Target, the HicB-like antitoxin of toxin-antitoxin system domain-containing protein: MKPTFTALIEREDDMYVSLCPELDIASQGYTIEEARTNLKEAIELFFEYASDEEIKQRLKSEIYITPIEVEIGETENSIS

Starting nanobody, numbered sequentially along the chain: EVQLVESGGGLVQPGGSLRLSCAASGVTFNDGKSGWFRQAPGKGREFVATHLPTPRRDRTNYADSVKGRFTISRDNAGNSVYLQMNSLRAEDTAVYYCLFMDLRRPGDEPPERYWGQGTQVTVSS

The two are predicted to dock like this:
């Protein structure tokens, strides 16, 4: 079985930090690809050692990624 | 040579507390992901908690069975990782293993896993 999970990757200083939001699992690396590959290994480690109940609970998660447009205003004194 | 040495196990009554330690030599816990895993009699090794230091913050993850009772942490120098175990139950009886995965190495290969020897925790009335 080859399920697909989400990798969210962000820059932190000189590293990239990766997060799998479905499983709440994180990893990191010096490049985006390293961070993604290390996250894959961390996910595989989780499935290797997690109990059946732990896996069942985490696979219930539903992740929805969508843009949100916002207005970021000045102080109220700048409303004319 | 990388070595991980666990300590702090023992016999404790239900509801009691223990603090496990894992001392590293040859690596620093600041350079990768670490964790605690346990193996109860007749069962496979099981995830308990993991810790990932990032430049901006530490990230932790816990099995549901231990959330709110166990806390993983490390010292600031990265020489040791800890598992504070509170409100212990009979089902927490296991050999507890420390894990480290070094994430600061070049990325062409998967990170190596380093395991400690284990420390016995026994919770019995």
């Amino acid at each position: 079985m080859k399920p697909t999970f989400t990798a969210l990757i962000e820059r932190e200083d000189d590293m990239y930090v990766s997060l799998c939001p479905e499983l709440d699992i994180a990893s990191q690396g010096y490049t985006i690809e390293e961070a993604r590959t290390n996250l894959k290994e961390a996910i595989e480690l989780f499935f290797e050692y997690a109990s059946d109940e732990e896996i069942k609970q985490r696979l219930k998660s539903e992740i929805y990624i969508t843009p949100i447009e916002v207005e970021i205003g000045e102080t109220e004194n700048s409303i004319s | 040579e990388v070595q991980l040495v666990e300590s702090g196990g023992g016999l404790v009554q239900p509801g009691g507390s223990l603090r496990l330690s894992c001392a590293a030599s040859g690596v620093t816990f600041n350079d990768g992901k670490s964790g605690w895993f346990r193996q109860a009699p007749g069962k496979g090794r099981e995830f308990v908690a993991t810790h990932l230091p990032t430049p901006r913050r530490d990230r932790t993850n816990y099995a549901d069975s231990v959330k709110g009772r166990f806390t993983i942490s490390r010292d600031n120098a990265g020489n040791s990782v800890y598992l504070q175990m509170n409100s212990l139950r009979a089902e927490d009886t296991a050999v507890y293993y420390c894990l480290f995965m070094d994430l600061r190495r070049p990325g062409d290969e998967p990170p190596e896993r380093y395991w400690g020897q284990g420390t016995q925790v026994t919770v019995s009335s």

All structures and outcomes here were predicted by computation, and none was measured in an experiment.

## Variant 1

When L to K at position 52 and R to Y at position 57 were put into the binder's CDR2, predicted affinity fell sharply. L52 had rested against target A26, S27 and Q28, a patch that may not suit a charge, while R57 had only grazed target E12. No reliable complex emerged, and the starting design remained the incumbent.

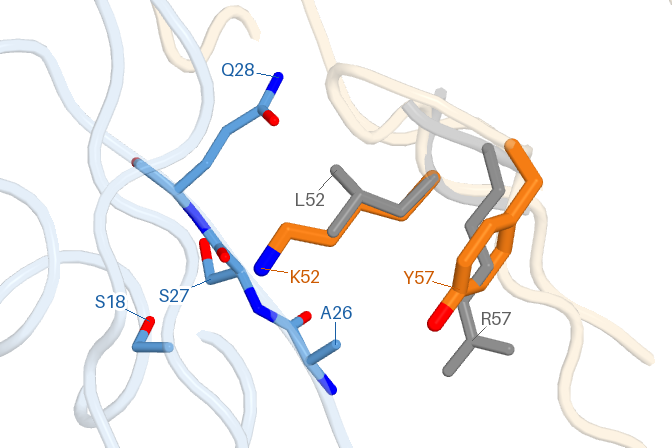
L to K at position 52 and R to Y at position 57, overlaid on the earlier pose near target A26, S27 and Q28, with old side chains gray, new ones orange and target residues blue. Each close-up shows one of several predicted models, with close polar atoms joined by dashes; the discussion ignores those that don't recur across predictions.

## Variant 2

Replacing L with F at position 52 and R with F at position 104 amounted to a large predicted loss for binding. In CDR3, R104 had hydrogen-bonded to target Y30, which a phenyl side chain cannot do. The variant could not be placed confidently, so crowding at position 52 was only a possibility.

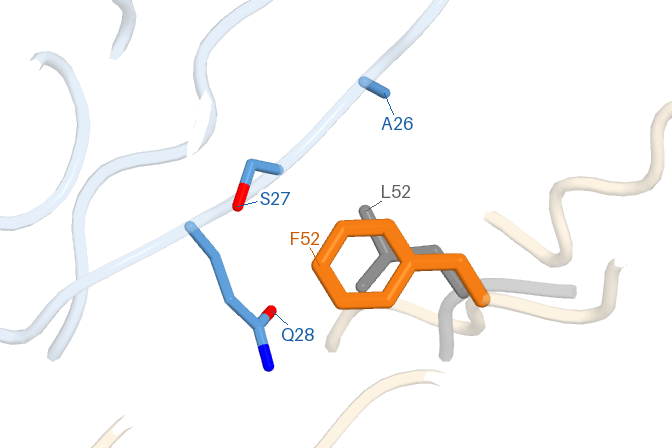
L to F at position 52, beside target A26, S27 and Q28.

## Variant 3

For T to F at position 54 and L to I at position 99, the computation gave much weaker binding. Phenylalanine lacks the hydroxyl that probably linked T54 to target E12, whereas L99 in CDR3 had scarcely reached target L45. The new contacts were unresolved.

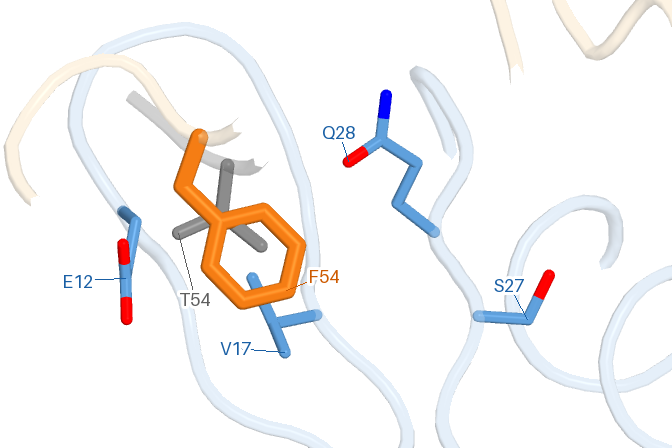
T to F at position 54, near target E12, V17 and Q28.

## Variant 4

With L to F at position 52, R to K at position 104 and G to S at position 107, the binder was predicted to hold the target far less firmly. G107 in CDR3 had merely brushed target E34. No dependable structure resulted, but the phenylalanine shared with variant 2 was a plausible cause.

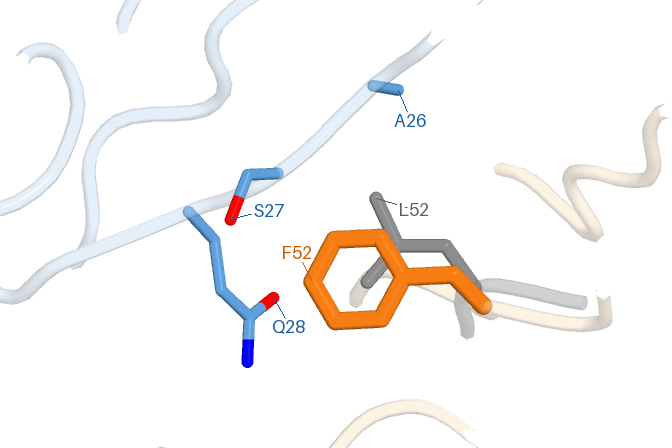
L to F at position 52, with target A26, S27 and Q28.

## Variant 5

Once R to K at position 59, G to P at position 107 and R to D at position 113 were introduced, the modelled interaction weakened. R59 had formed a salt bridge with target E12, and R113 with target E41 and E48. Aspartate may have been repelled by the latter pair, although the new geometry was uncertain.

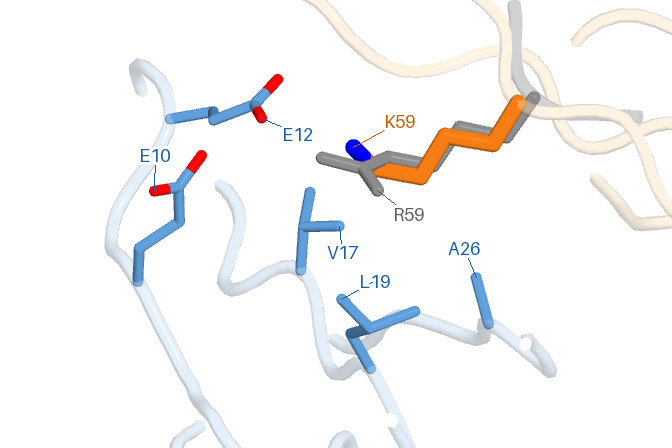
R to K at position 59, near target E10, E12 and V17.

## Variant 6

When T to V at position 54 and P to A at position 55 entered CDR2, predicted affinity fell. T54 had hydrogen-bonded to target E12, and P55 had lain against target E12, D13 and M15. Losing a hydroxyl and a rigid ring could have loosened the loop, but no trustworthy pose showed this.

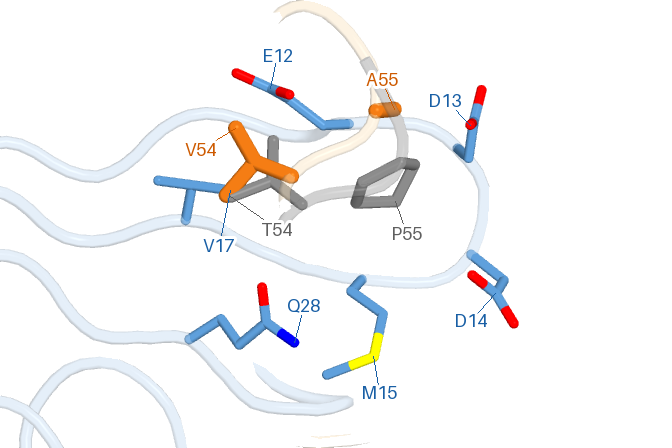
T to V at position 54 and P to A at position 55, near target E12, D13 and M15.

## Variant 7

Together, L to I at position 52, L to M at position 103 and R to K at position 113 were a predicted loss for binding. I52 no longer touched target A26, and M103 lay against target M15, Q28 and Y30 instead of N38. K113 kept the salt bridge to target E48 but lost E41, perhaps because lysine lacks arginine's broad charged group. Binder K33 also lost its hydrogen bond to the backbone of target A26.

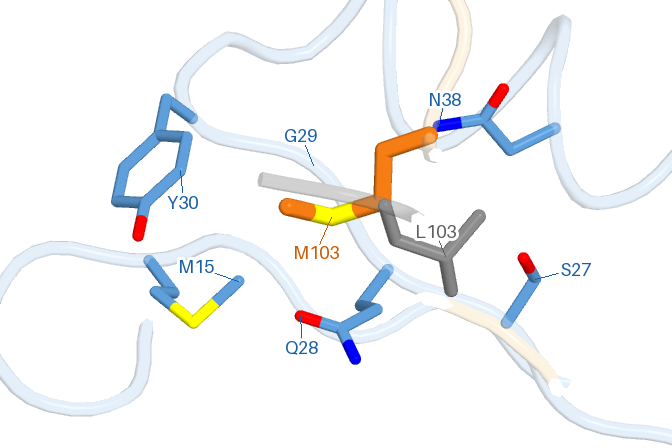
L to M at position 103, among target M15, Q28, Y30 and N38.

## Variant 8

For L to N at position 52 and R to L at position 56, computed binding was weaker. Asparagine may have been a poor substitute for leucine's packing along target A26 to Q28, and R56 had carried a positive charge beside target E12. Neither new side chain could be located reliably.

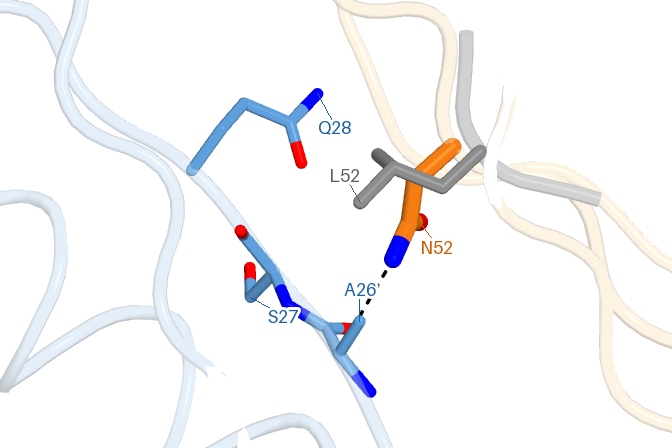
L to N at position 52, beside target A26, S27 and Q28.

## Variant 9

With R to T at position 56 and L to Y at position 99, the binder's predicted hold was much looser. Threonine removed the long side chain that had lain against target E12, while tyrosine added bulk near target L45. Without a credible complex, the cause stayed open.

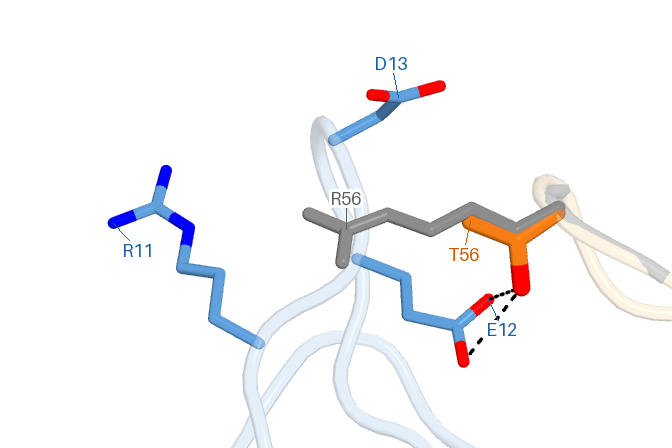
R to T at position 56, near target R11, E12 and D13.

## Variant 10

Once R to D at position 59, L to F at position 103 and P to F at position 111 were introduced, the predicted interaction weakened greatly. Aspartate reversed the charge that had paired with target E12. L103 and P111 had both met target N38, where two aromatic rings may not have fitted, though their placement was unsettled.

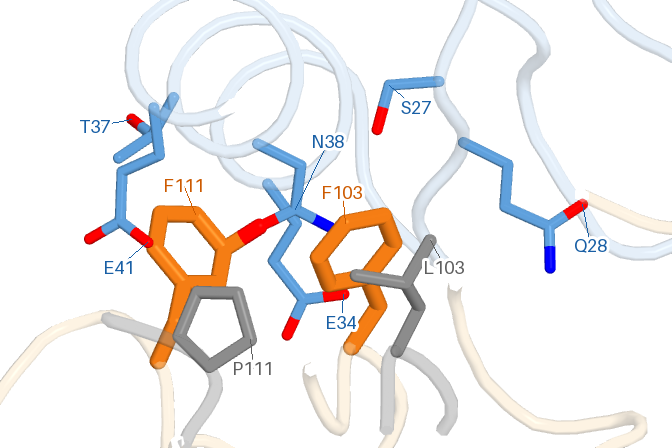
L to F at position 103 and P to F at position 111, near target N38 and E41.

## Variant 11

When R to K at position 104 and P to A at position 111 were put into CDR3, predicted affinity rose. K104 still lay against target Y30, without the former hydrogen bond. A111 exchanged proline's packing against target N38 and E41 for a backbone hydrogen bond to E41, and binder R105 gained a salt bridge to that glutamate. Alanine has the backbone NH that proline lacks, which may have helped. This variant became the incumbent.

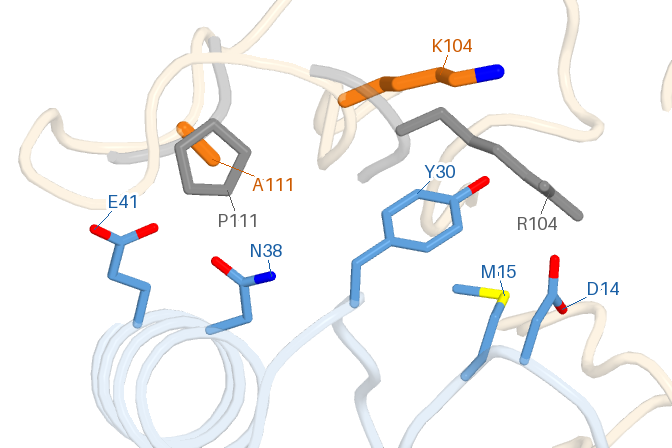
R to K at position 104 and P to A at position 111, near target Y30, N38 and E41.

## Variant 12

The combination of P to F at position 55, L to W at position 99 and R to S at position 105 was a heavy predicted loss. In the incumbent, L99 touched target L45, and R105 bonded to target N38 and E41. Serine could not keep that salt bridge, and the larger rings may have crowded the interface, but no clear binding mode emerged.

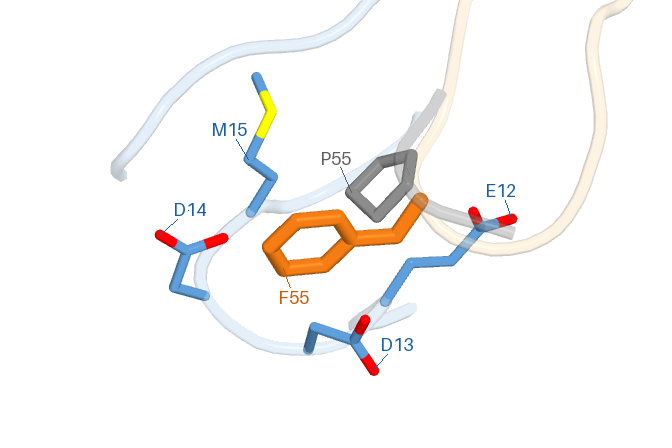
P to F at position 55, overlaid on the incumbent's pose near target E12, D13 and M15.

## Variant 13

For K to R at position 33, P to E at position 55 and L to S at position 99, the computation gave far weaker binding. K33 in CDR1 had bonded to the backbone of target A26. The new contacts were unknown, but glutamate beside target E12 and D13 risked repulsion, and serine offered target L45 little nonpolar surface.

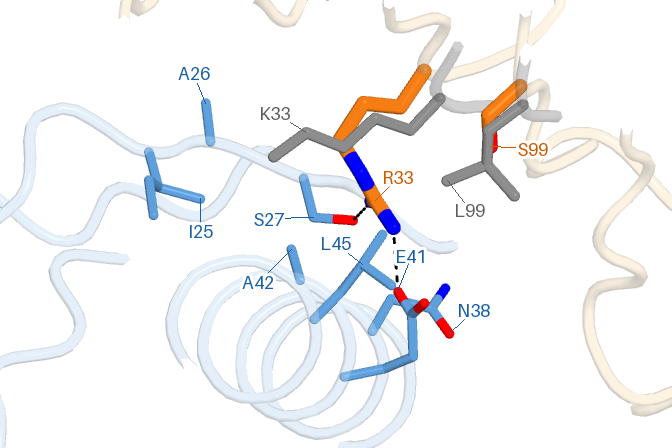
K to R at position 33 and L to S at position 99, near target A26, A42 and L45.

## Variant 14

With T to Y at position 54, L to Y at position 103 and K to S at position 104, the binder was expected to hold much less firmly. The old side chains had met target E12 and V17, N38, and Y30, respectively. Tyrosine may have been too large, like phenylalanine earlier at both sites, though the modelled arrangement was unreliable.

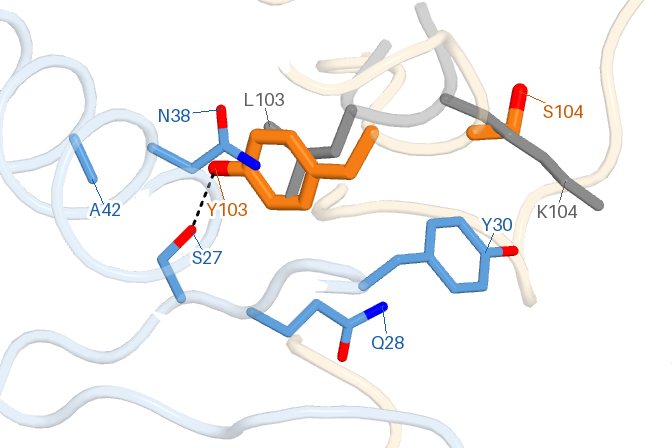
L to Y at position 103 and K to S at position 104, near target Y30 and N38.

## Variant 15

Once K to I at position 33 and P to L at position 53 were introduced, the predicted interaction strengthened. L53 kept the backbone hydrogen bond to target Q28. I33 gave up the bond to target A26 and only skimmed the surface, and binder R59 lost a salt bridge to target E10. The contacts did not explain the gain, although lysine may have been costly to withdraw from water. Both replacements passed into the new incumbent.

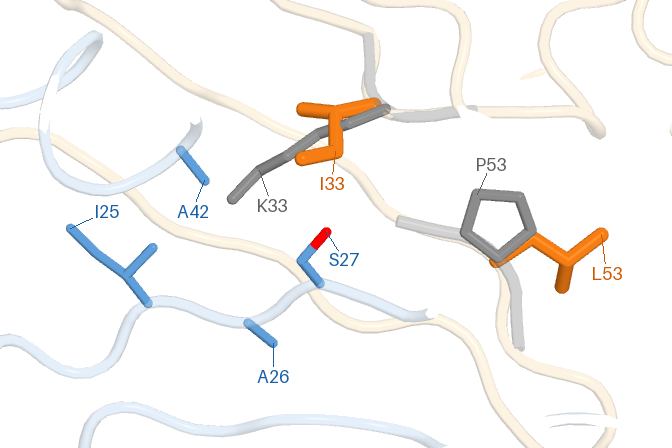
K to I at position 33 and P to L at position 53, with target A26, S27 and A42.

## Variant 16

When L to Y at position 52, R to H at position 56 and G to T at position 107 were put in, predicted affinity dropped steeply. Y52 gained a hydrogen bond to the backbone of target S27 but left Q28, and T107 reached target E34 and T37. H56 made a hydrogen bond to target D13 in place of a salt bridge, and binder P55 lost contact with that aspartate. The new contacts apparently did not repay the losses.

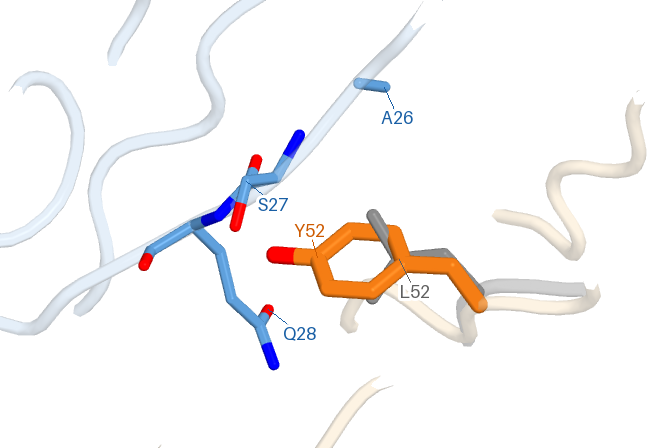
L to Y at position 52, beside target A26, S27 and Q28.

## Variant 17

Taken together, I to T at position 33, R to D at position 56 and A to M at position 111 were a large predicted loss. I33 had made little contact, and A111 had bonded to target E41 through its backbone. No convincing pose was found, but an acid replacing R56 beside target E12 and D13 suggested repulsion.

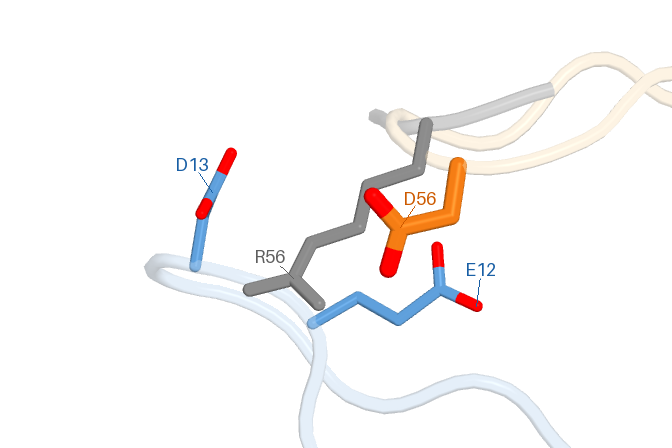
R to D at position 56, beside target E12 and D13.

## Variant 18

For S to M at position 34, M to F at position 101 and L to Q at position 103, computed binding was tighter. Position 34 in CDR1 made no steady target contact before or after, and F101 preserved methionine's packing against target E41 and L45. Where leucine had simply touched target N38, Q103 added hydrogen bonds to its backbone and to target S27 and E41. An amide seemed to suit this polar site, although its contribution was not isolated.

Elsewhere, binder R57 gained a salt bridge to target E12 and binder R113 a hydrogen bond to target Y49, while binder F37 lost contact with target L45. This variant became the incumbent.

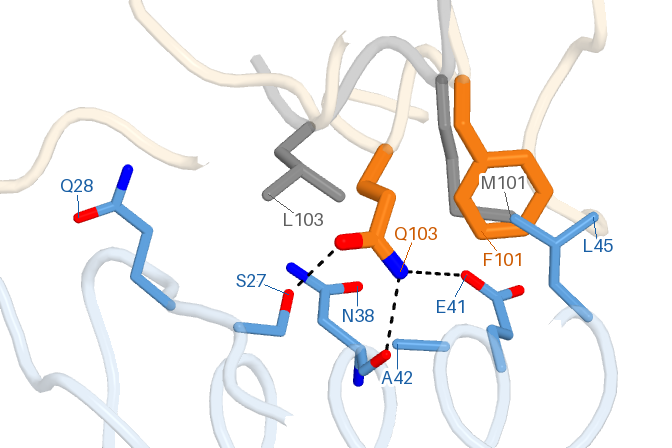
M to F at position 101 and L to Q at position 103, near target S27, N38, E41 and L45.

## Variant 19

With D to I at position 31, P to K at position 55 and R to Y at position 56, the binder was predicted to hold far less firmly. I31 in CDR1 turned a glancing contact into packing against target M15, Q28 and Y30. However, K55 and Y56 hardly reached the target, binder T54 lost its hydrogen bond to target E12, and binder D64 sat near the like charge of target E54. The loosening of CDR2 probably outweighed the added packing.

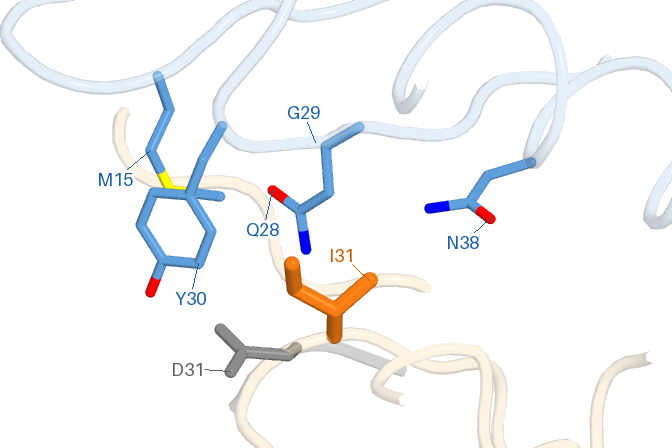
D to I at position 31, near target M15, Q28 and Y30.

## What the predictions favored

Variant 18 was the best design, with far stronger predicted binding than the start and a confidently modelled interface. It combined the replacements of variants 11, 15 and 18.

Final sequence: EVQLVESGGGLVQPGGSLRLSCAASGVTFNDGIMGWFRQAPGKGREFVATHLLTPRRDRTNYADSVKGRFTISRDNAGNSVYLQMNSLRAEDTAVYYCLFFDQKRPGDEPAERYWGQGTQVTVSS

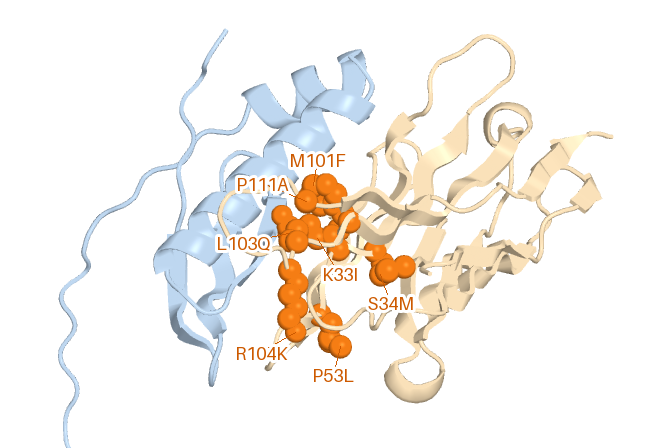
The final complex, with the target pale blue, the binder pale orange and side chains that differ from the start as orange spheres.

The predictions favored a CDR2 with leucine at position 52 along target A26 to Q28, compact T54 and P55, and arginines at positions 56 and 57 facing the acidic target residues E10, E12 and D13. In CDR3, they favored nonpolar L99 and F101 against target L45, an amide at position 103 among target S27, N38 and E41, a small residue with a free backbone NH at position 111, and R113 paired with target E48. The unvaried framework supplied F37, R45, F47 and W115 around target Y49, and hydrogen bonds from N61, Y62 and D64.

The predictions disfavored variants with acids at binder positions 55, 56, 59 or 113, aromatic rings at 54, 55, 99 or 103, or any replacement tried at 52. Because replacements always came in groups, these preferences remained inferences about each position.